Engineer: The target is a phosphopantetheine-binding protein from Cyanophyceae: MSTVSENNNGNGDAPKKPGSEADIQAWLVSYLAELLEIESDEIDVKIPFDRYGLDSSAAVGLTGDLEDWLGSEIDPTLMYDYPTIQAMAQHLAIEG

The starting antibody Fv, numbered sequentially along each chain, is: VH: EVKLQESGPSLVKPSQTLSLTCSVTGDSITSGDWSWIRQFPGNRLEYMGFVNGEEGKYYNPSLKSRISITRDTSKNQYYLDLNSVTTEDTAVYYCANESGEYWGQGTTVTVSS VL: DIELTQSPATLSVTPGNSVSISCRASQSLQRSDGTNRLFWYQQKSHESPRLLIKYASTLESGIPSRFSGSGSGTDFTLSINSVETEDLAVYFCQQAKTLLYTFGGGTKLEIK

Here is the predicted structure of the unmutated complex.
């Protein structure tokens, strides 16, 4: 994966990185901060999504956008099983 | 029976750090949210922030440059540090659990020269 | 920040009569699960706040049944039926819709 940057390298697109925990975590922090209209430094990866007040339609939107970004299908129950950014990022990094 | 108890100095000089301890008995701080709340003269209550069982932390944005909430699970205690205090930080400081079912008795802190 | 406005600021009542205290929120306190994240506290002189009502209408264990809560969205009411002299206190509403909990300014209940 690290040596295969792009099969379509001629068009300049960056390859989709393997889902590292740090990358997924950073994406989720940015996403949640933007959704809640707060600064990224107000997001703590160990606070449950429910504590932030994320409603069910926003949760569906988050998982859908995360699927699009990762390029893989995500279990729609993900946020219930992994209720923090850290837990979710750890899980998704393992599952690839 | 869950009990929370604040301890720390009652008088702090301006520009210093206010440091308080909440001792918890009857429940473990390794789960749930553990909060600090203060009450100013005139009764106004202000939520300061919390630490959770996973060391997740939230701070009131009005305090975020000055506040730190930490814990020591071996002592079942959590702590408030408030830096660079002014007389406007004079208040009764409470620790409380997530649900608000259990509050400490409160400790009065006066910031004065 | 979600602002909570309580009214009246002070309320005076003869024991045995009933009172109502209003709390209005600057935005809805209802989450998508239908719950209203509004809580009521009683604070007697020189004491810490005591939880009375959770989720707008659920009575906390050990609280006398003369206390009740009602309302939804932005408008909430704490009712005390047949006020007793021990009910002399300041009453606060508090929201937990968002991470930053906020409190109302308080309503002082005085006994005639």
């Amino acid at each position: 994966m690290s040596t295969v940057s792009e099969n379509n390298n001629g068009n300049g697109d960056a390859p989709k990185k393997p889902g590292s925990e740090a990358d997924i975590q950073a994406w989720l922090v940015s996403y949640l901060a933007e959704l809640l209209e707060i600064e990224s430094d107000e997001i703590d990866v160990k606070i449950p999504f429910d504590r932030y007040g994320l409603d069910s339609s926003a949760a569906v939107g988050l998982t859908g956008d995360l699927e699009d970004w990762l390029g893989s299908e995500i279990d729609p129950t993900l946020m219930y099983d992994y209720p923090t950014i850290q837990a979710m990022a750890q899980h998704l990094a393992i599952e690839g | 029976e869950v009990k929370l108890q604040e301890s720390g100095p009652s008088l702090v000089k301006p520009s210093q750090t206010l440091s308080l301890t909440c001792s918890v008995t009857g429940d473990s701080i390794t789960s749930g949210d553990w909060s600090w709340i203060r009450q100013f003269p005139g009764n106004r209550l202000e939520y300061m922030g919390f630490v959770n069982g996973e060391e997740g932390k939230y701070y009131n944005p009005s305090l975020k440059s000055r506040i730190s909430i930490t814990r020591d699970t071996s002592k079942n205690q959590y702590y408030l540090d408030l830096n660079s205090v002014t007389t406007e930080d004079t208040a009764v400081y409470y620790c409380a659990n997530e649900s608000g079912e259990y509050w400490g008795q409160g400790t009065t802190v006066t910031v004065s020269s | 920040d979600i602002e909570l406005t309580q009214s009246p600021a002070t309320l005076s009542v003869t024991p045995g009569n009933s009172v109502s205290i209003s709390c209005r929120a600057s935005q809805s306190l209802q989450r998508s699960d239908g719950t209203n994240r509004l809580f009521w506290y009683q604070q007697k002189s020189h004491e810490s706040p005591r939880l009375l009502i959770k989720y707008a209408s659920t009575l906390e264990s050990g609280i006398p049944s003369r206390f009740s809560g009602s309302g939804s969205g932005t408008d909430f009411t704490l009712s005390i039926n047949s006020v007793e002299t021990e009910d002399l206190a300041v009453y606060f509403c508090q929201q937990a819709k968002t991470l930053l909990y906020t409190f109302g300014g308080g309503t002082k209940l005085e006994i005639k």

Analyst: Every structure and binding outcome here is computed rather than measured.

Engineer: Would VH Phe50 to Tyr make the starting design worse or better at binding?

Analyst: Far worse, by prediction. Phe50, in CDR-H2, lies against the target's Ile47 and Arg51, and with Tyr the complex has no dependable pose. The only addition is a hydroxyl, so this spot may lack either the room or a partner for it.

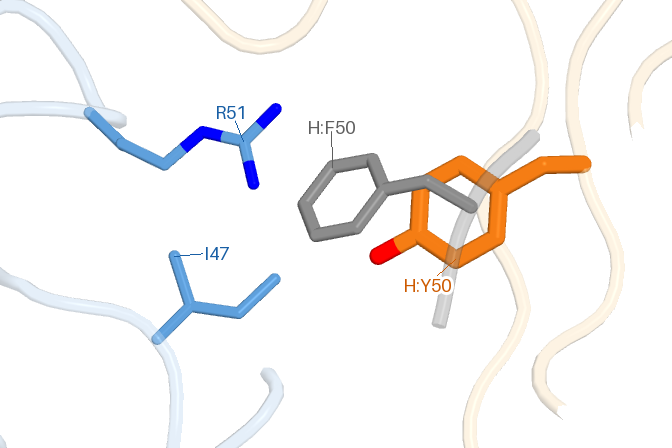
VH Phe50 to Tyr beside target Ile47 and Arg51, with the old side chain gray, the new one orange and target residues blue. These views use one predicted model apiece and draw its polar contacts as dashes; the text counts only contacts that most of the models share.

Engineer: Does the VL Leu99 to Tyr mutant lose or gain affinity?

Analyst: It is predicted to lose a great deal. Leu99, in CDR-L3, nestles against the target's Arg51 and Tyr52. The mutant has no reliable docking arrangement, perhaps because a long, rigid ring cannot fit where the aliphatic side chain does.

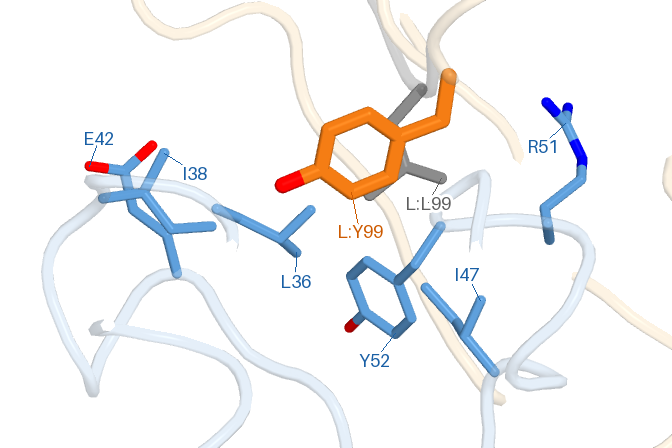
VL Leu99 to Tyr, with target Leu36, Ile38, Glu42, Ile47, Arg51 and Tyr52.

Engineer: Is the effect of VH Phe50 to Asn positive, negative or null?

Analyst: Strongly negative in the model, which finds no convincing pose. A small polar amide probably cannot replace the broad nonpolar face that Phe offers the target's Ile47 and Arg51.

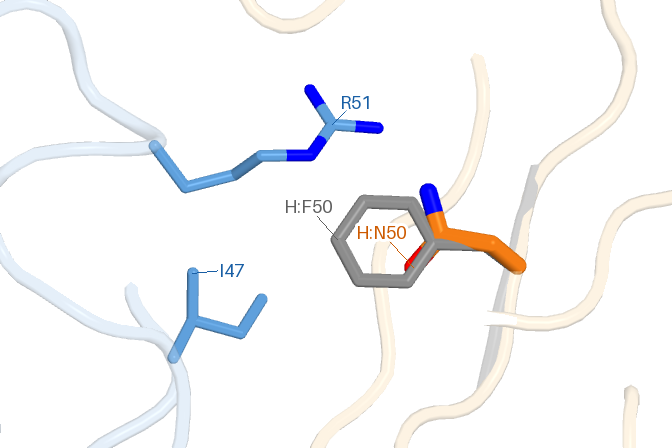
VH Phe50 to Asn, overlaid on the earlier design's pose, with target Ile47 and Arg51.

Engineer: Is VH Phe50 to Trp an improvement over the starting design?

Analyst: No, it is a large predicted step backward, again with an uncertain pose. Trp is aromatic but bulkier. Taken with Tyr and Asn, it suggests that the surface at the target's Ile47 and Arg51 needs both the size and the nonpolar character of Phe.

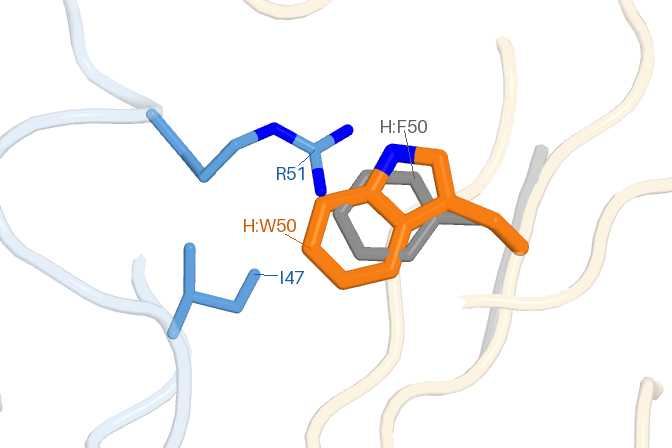
VH Phe50 to Trp, with target Ile47 and Arg51.

Engineer: Should VH Gly56 to Glu be avoided?

Analyst: Yes, predicted binding drops sharply. Gly56, in CDR-H2, only grazes the target's Asp44, Lys46 and Ile47, and with Glu no trustworthy pose emerges. A side chain here might crowd that target loop or distort the antibody's own.

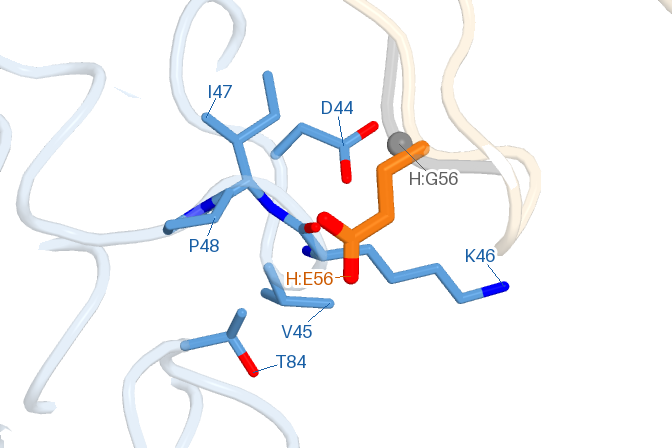
VH Gly56 to Glu, overlaid on the earlier design's pose, with target Asp44, Val45, Lys46, Ile47, Pro48 and Thr84.

Engineer: Would VH Glu98 to Asp make binding worse or better?

Analyst: Better, by prediction, so it is carried forward. Glu98, in CDR-H3, has no consistent contact with the target, whereas Asp forms a salt bridge with the target's Arg51. The shorter side chain apparently places the same charge more usefully. VL Leu99 also gains a backbone hydrogen bond to that arginine, although VH Asp33 loses its salt bridge to it.

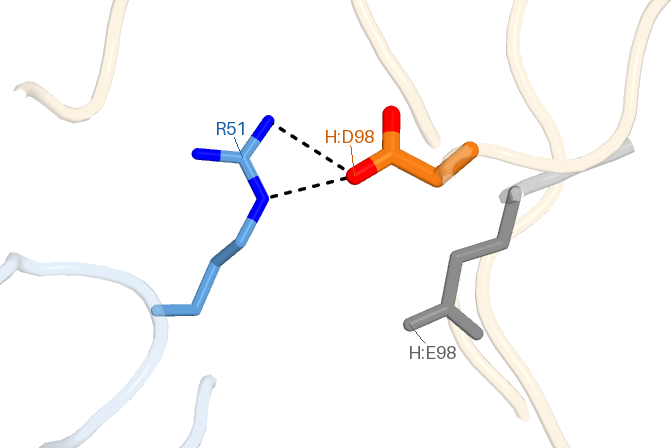
VH Glu98 to Asp, with target Arg51.

Engineer: Does VH Gly56 to Asp lose or gain affinity relative to the best design so far?

Analyst: It loses heavily in the prediction. The light contact with the target's Asp44, Lys46 and Ile47 gives way to an unresolved pose. Shortening the acid does not help, though bulk and charge remain hard to separate.

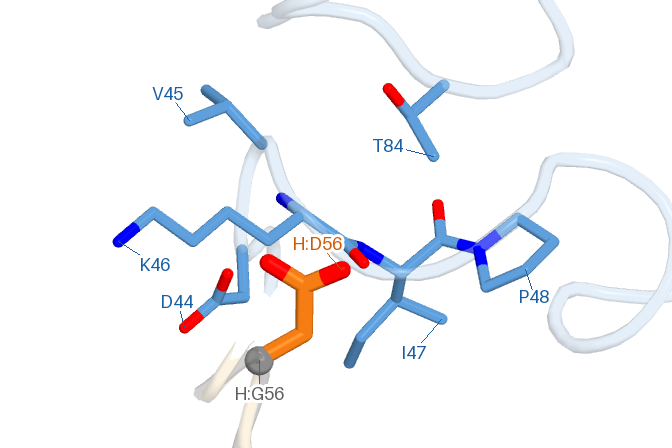
VH Gly56 to Asp, overlaid on the earlier design's pose, with target Asp44, Val45, Lys46, Ile47, Pro48 and Thr84.

Engineer: What is the effect of VH Gly56 to Ala?

Analyst: Strongly negative as modelled, with no credible pose. Ala adds just a methyl group, so charge cannot explain all the results here. More likely the position needs glycine, either for close approach to the target or for a backbone conformation that other residues adopt poorly.

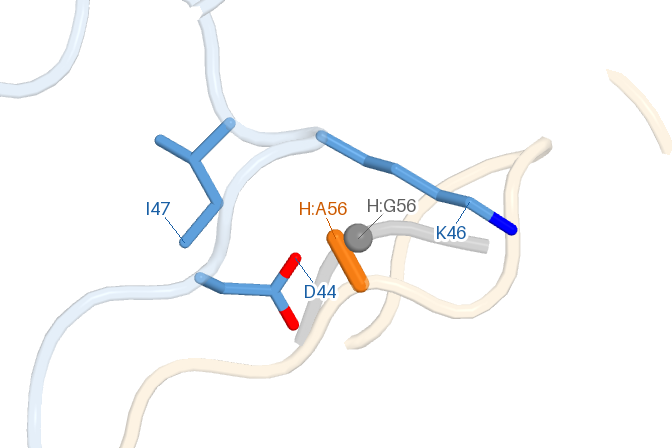
VH Gly56 to Ala, with target Asp44, Lys46 and Ile47.

Engineer: Is VL Leu99 to Ile an improvement?

Analyst: Yes, a large predicted one, and this mutant becomes the best design so far. Ile keeps the packing on the target's Arg51 and Tyr52 and the backbone hydrogen bond to Arg51, and adds contact with the target's Ile47. Branching nearer the backbone seems to suit this patch better than the shape of Leu or Tyr.

Elsewhere, VH Asp33 regains its salt bridge to the target's Arg51, VH Pro61 settles against the target's Glu42, and VL Ser32 gains a hydrogen bond to the target's Ser56. VH Glu54 gives up a backbone hydrogen bond to the target's Lys46.

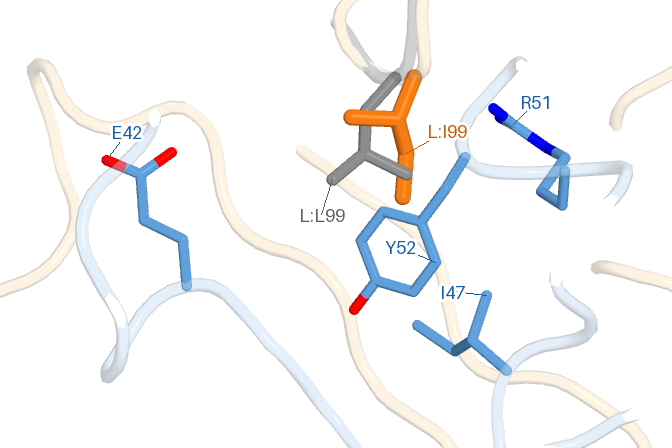
VL Leu99 to Ile, with target Glu42, Ile47, Arg51 and Tyr52.

Engineer: Should VH Asn52 to Asp be avoided?

Analyst: Yes, computed binding falls steeply. Asn52, in CDR-H2, hydrogen-bonds to the backbone of the target's Lys46, while Asp merely brushes Lys46, Ile47 and Pro48. Asp is similar in size but lacks the amide's hydrogen donor, which plausibly explains the lost bond. The backbone bond from VL Ile99 to the target's Arg51 also disappears.

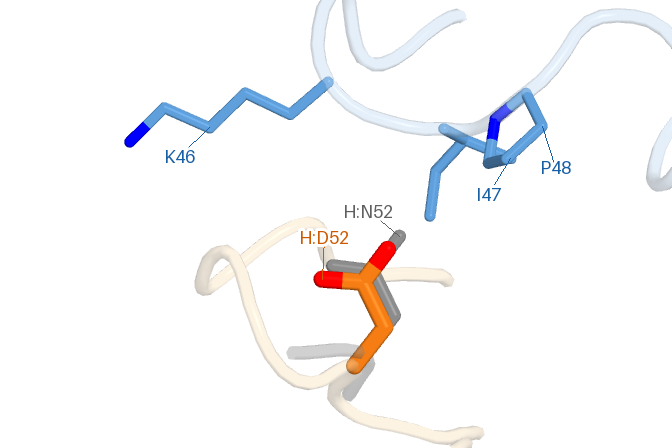
VH Asn52 to Asp, with target Lys46, Ile47 and Pro48.

Engineer: Would VL Tyr101 to Ala bind worse or better?

Analyst: Worse, by prediction. Tyr101, in CDR-L3, both packs against and hydrogen-bonds to the target's Arg51, and Ala makes no lasting contact. The hydrogen bonds from VH Tyr47 and VL Ile99 to that arginine go too, as does the packing of VH Pro61 on the target's Glu42. The tyrosine may help hold the arginine in place for its other partners.

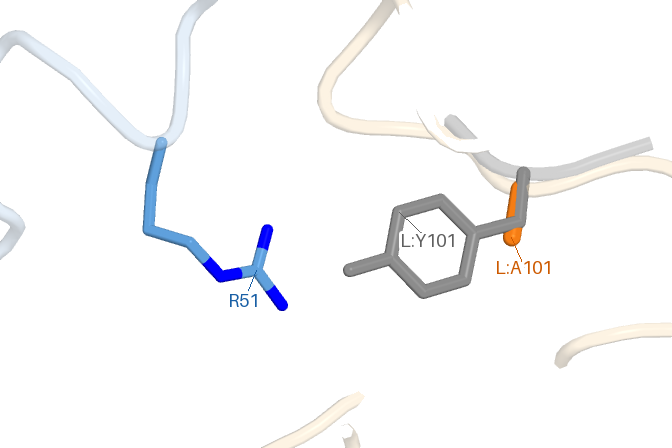
VL Tyr101 to Ala, with target Arg51.

Engineer: Does VH Glu55 to Asp lose or gain affinity?

Analyst: Neither, as predicted affinity is about the same, and Glu stays. This CDR-H2 residue skims the target's Asp44 and Lys46, and Asp skims only Lys46. With so little contact, the length of the acid seems unimportant.

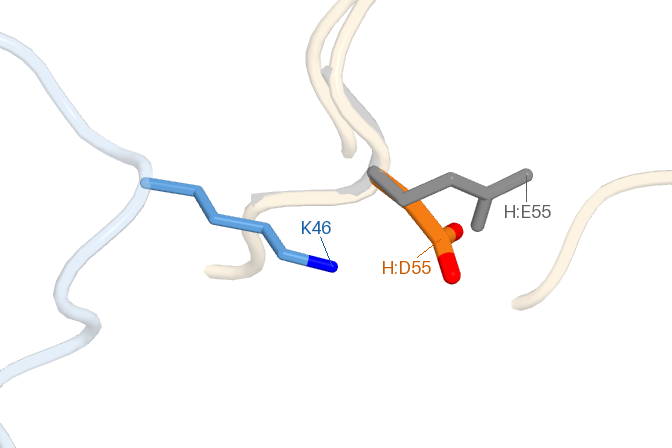
VH Glu55 to Asp, with target Lys46.

Engineer: Is the effect of VH Asn52 to Phe positive, negative or null?

Analyst: Strongly negative in the prediction. Phe rests on the target's Ile47 and Pro48, and VH Glu55 gains packing and a salt bridge with the target's Lys46. Yet the hydrogen bond to the Lys46 backbone is gone, as it is with Asp. That bond appears to matter more than the added contacts.

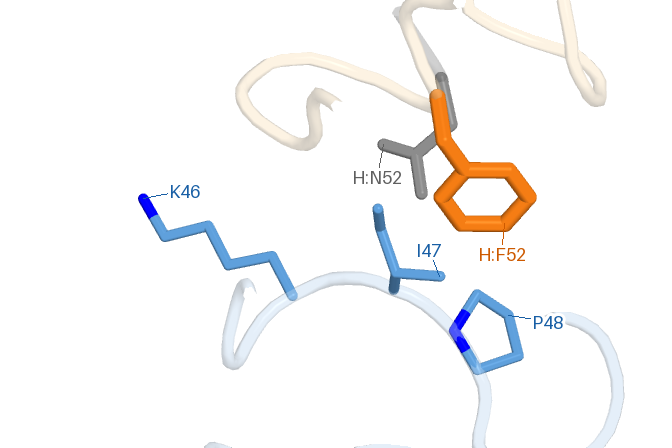
VH Asn52 to Phe, with target Lys46, Ile47 and Pro48.

Engineer: Does VL Tyr101 to Thr improve on the best design so far?

Analyst: No, it is a predicted step backward. Thr makes no stable contact with the target's Arg51, and VL Ile99 again loses its backbone bond there. A hydroxyl on a short side chain presumably cannot substitute for the reach and flat ring of Tyr.

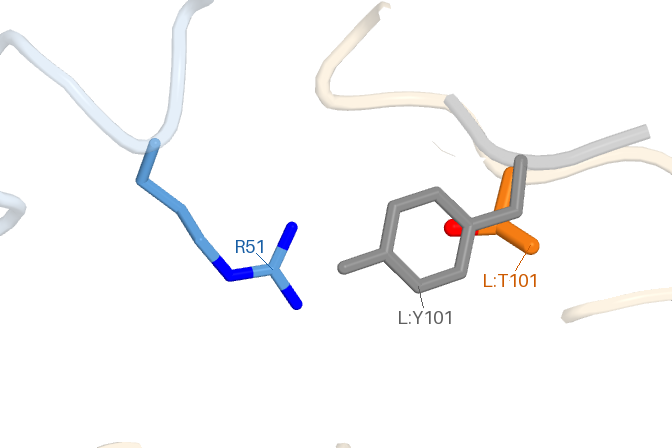
VL Tyr101 to Thr, with target Arg51.

Engineer: Should VL Ser32 to Arg be avoided?

Analyst: Yes, predicted binding drops. Ser32, in CDR-L1, sits against the target's Asp55, makes a backbone hydrogen bond to it, and hydrogen-bonds to the target's Ser56. Arg still touches Asp55 but trades both bonds for packing and a hydrogen bond with the target's Ser57. No salt bridge with Asp55 appears, so the small residue probably fits this spot better.

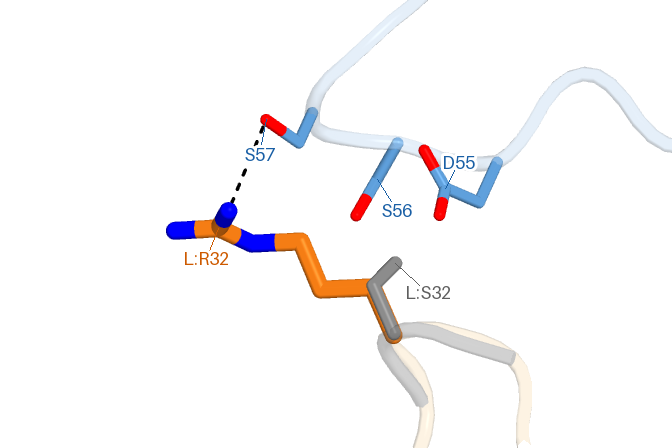
VL Ser32 to Arg, with target Asp55, Ser56 and Ser57.

Engineer: Which design comes out best overall?

Analyst: The one carrying VH Glu98 to Asp and VL Leu99 to Ile. It has a confidently modelled interface and is predicted to bind far better than the start: VH: EVKLQESGPSLVKPSQTLSLTCSVTGDSITSGDWSWIRQFPGNRLEYMGFVNGEEGKYYNPSLKSRISITRDTSKNQYYLDLNSVTTEDTAVYYCANDSGEYWGQGTTVTVSS VL: DIELTQSPATLSVTPGNSVSISCRASQSLQRSDGTNRLFWYQQKSHESPRLLIKYASTLESGIPSRFSGSGSGTDFTLSINSVETEDLAVYFCQQAKTILYTFGGGTKLEIK

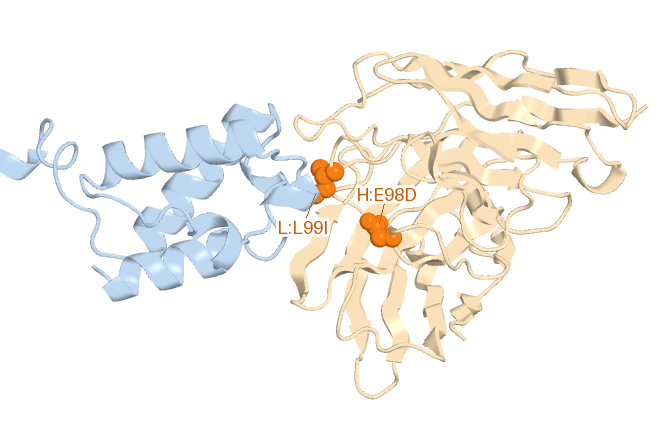
The whole final complex, with the target pale blue, the binder pale orange and side chains that differ from the start as orange spheres.

Engineer: What does this target want from a binder?

Analyst: The predictions favor surrounding the target's Arg51. VH Asp33 and Asp98 supply salt bridges, VH Tyr47 and VL Tyr101 supply hydrogen bonds, and VL Ile99 adds one through its backbone. Nonpolar side chains of the right shape complete that core, with VH Phe50 on the target's Ile47 and Arg51, and VL Ile99 on both of those and Tyr52.

Along the target's loop at Asp44 and Lys46, they favor the amide of VH Asn52 and glycine at VH 56, while VH 55 accepts either acid. Small, polar VL Ser32 suits the target's Asp55 and Ser56. VL Arg31 pairs with the target's Asp50 and VH Lys64 with its Asp41, though no edit tests those salt bridges.

The predictions argue against larger or more polar residues at VH 50, a side chain at VH 56, losing the hydrogen bond at VH 52, Tyr at VL 99, short residues at VL 101 and Arg at VL 32.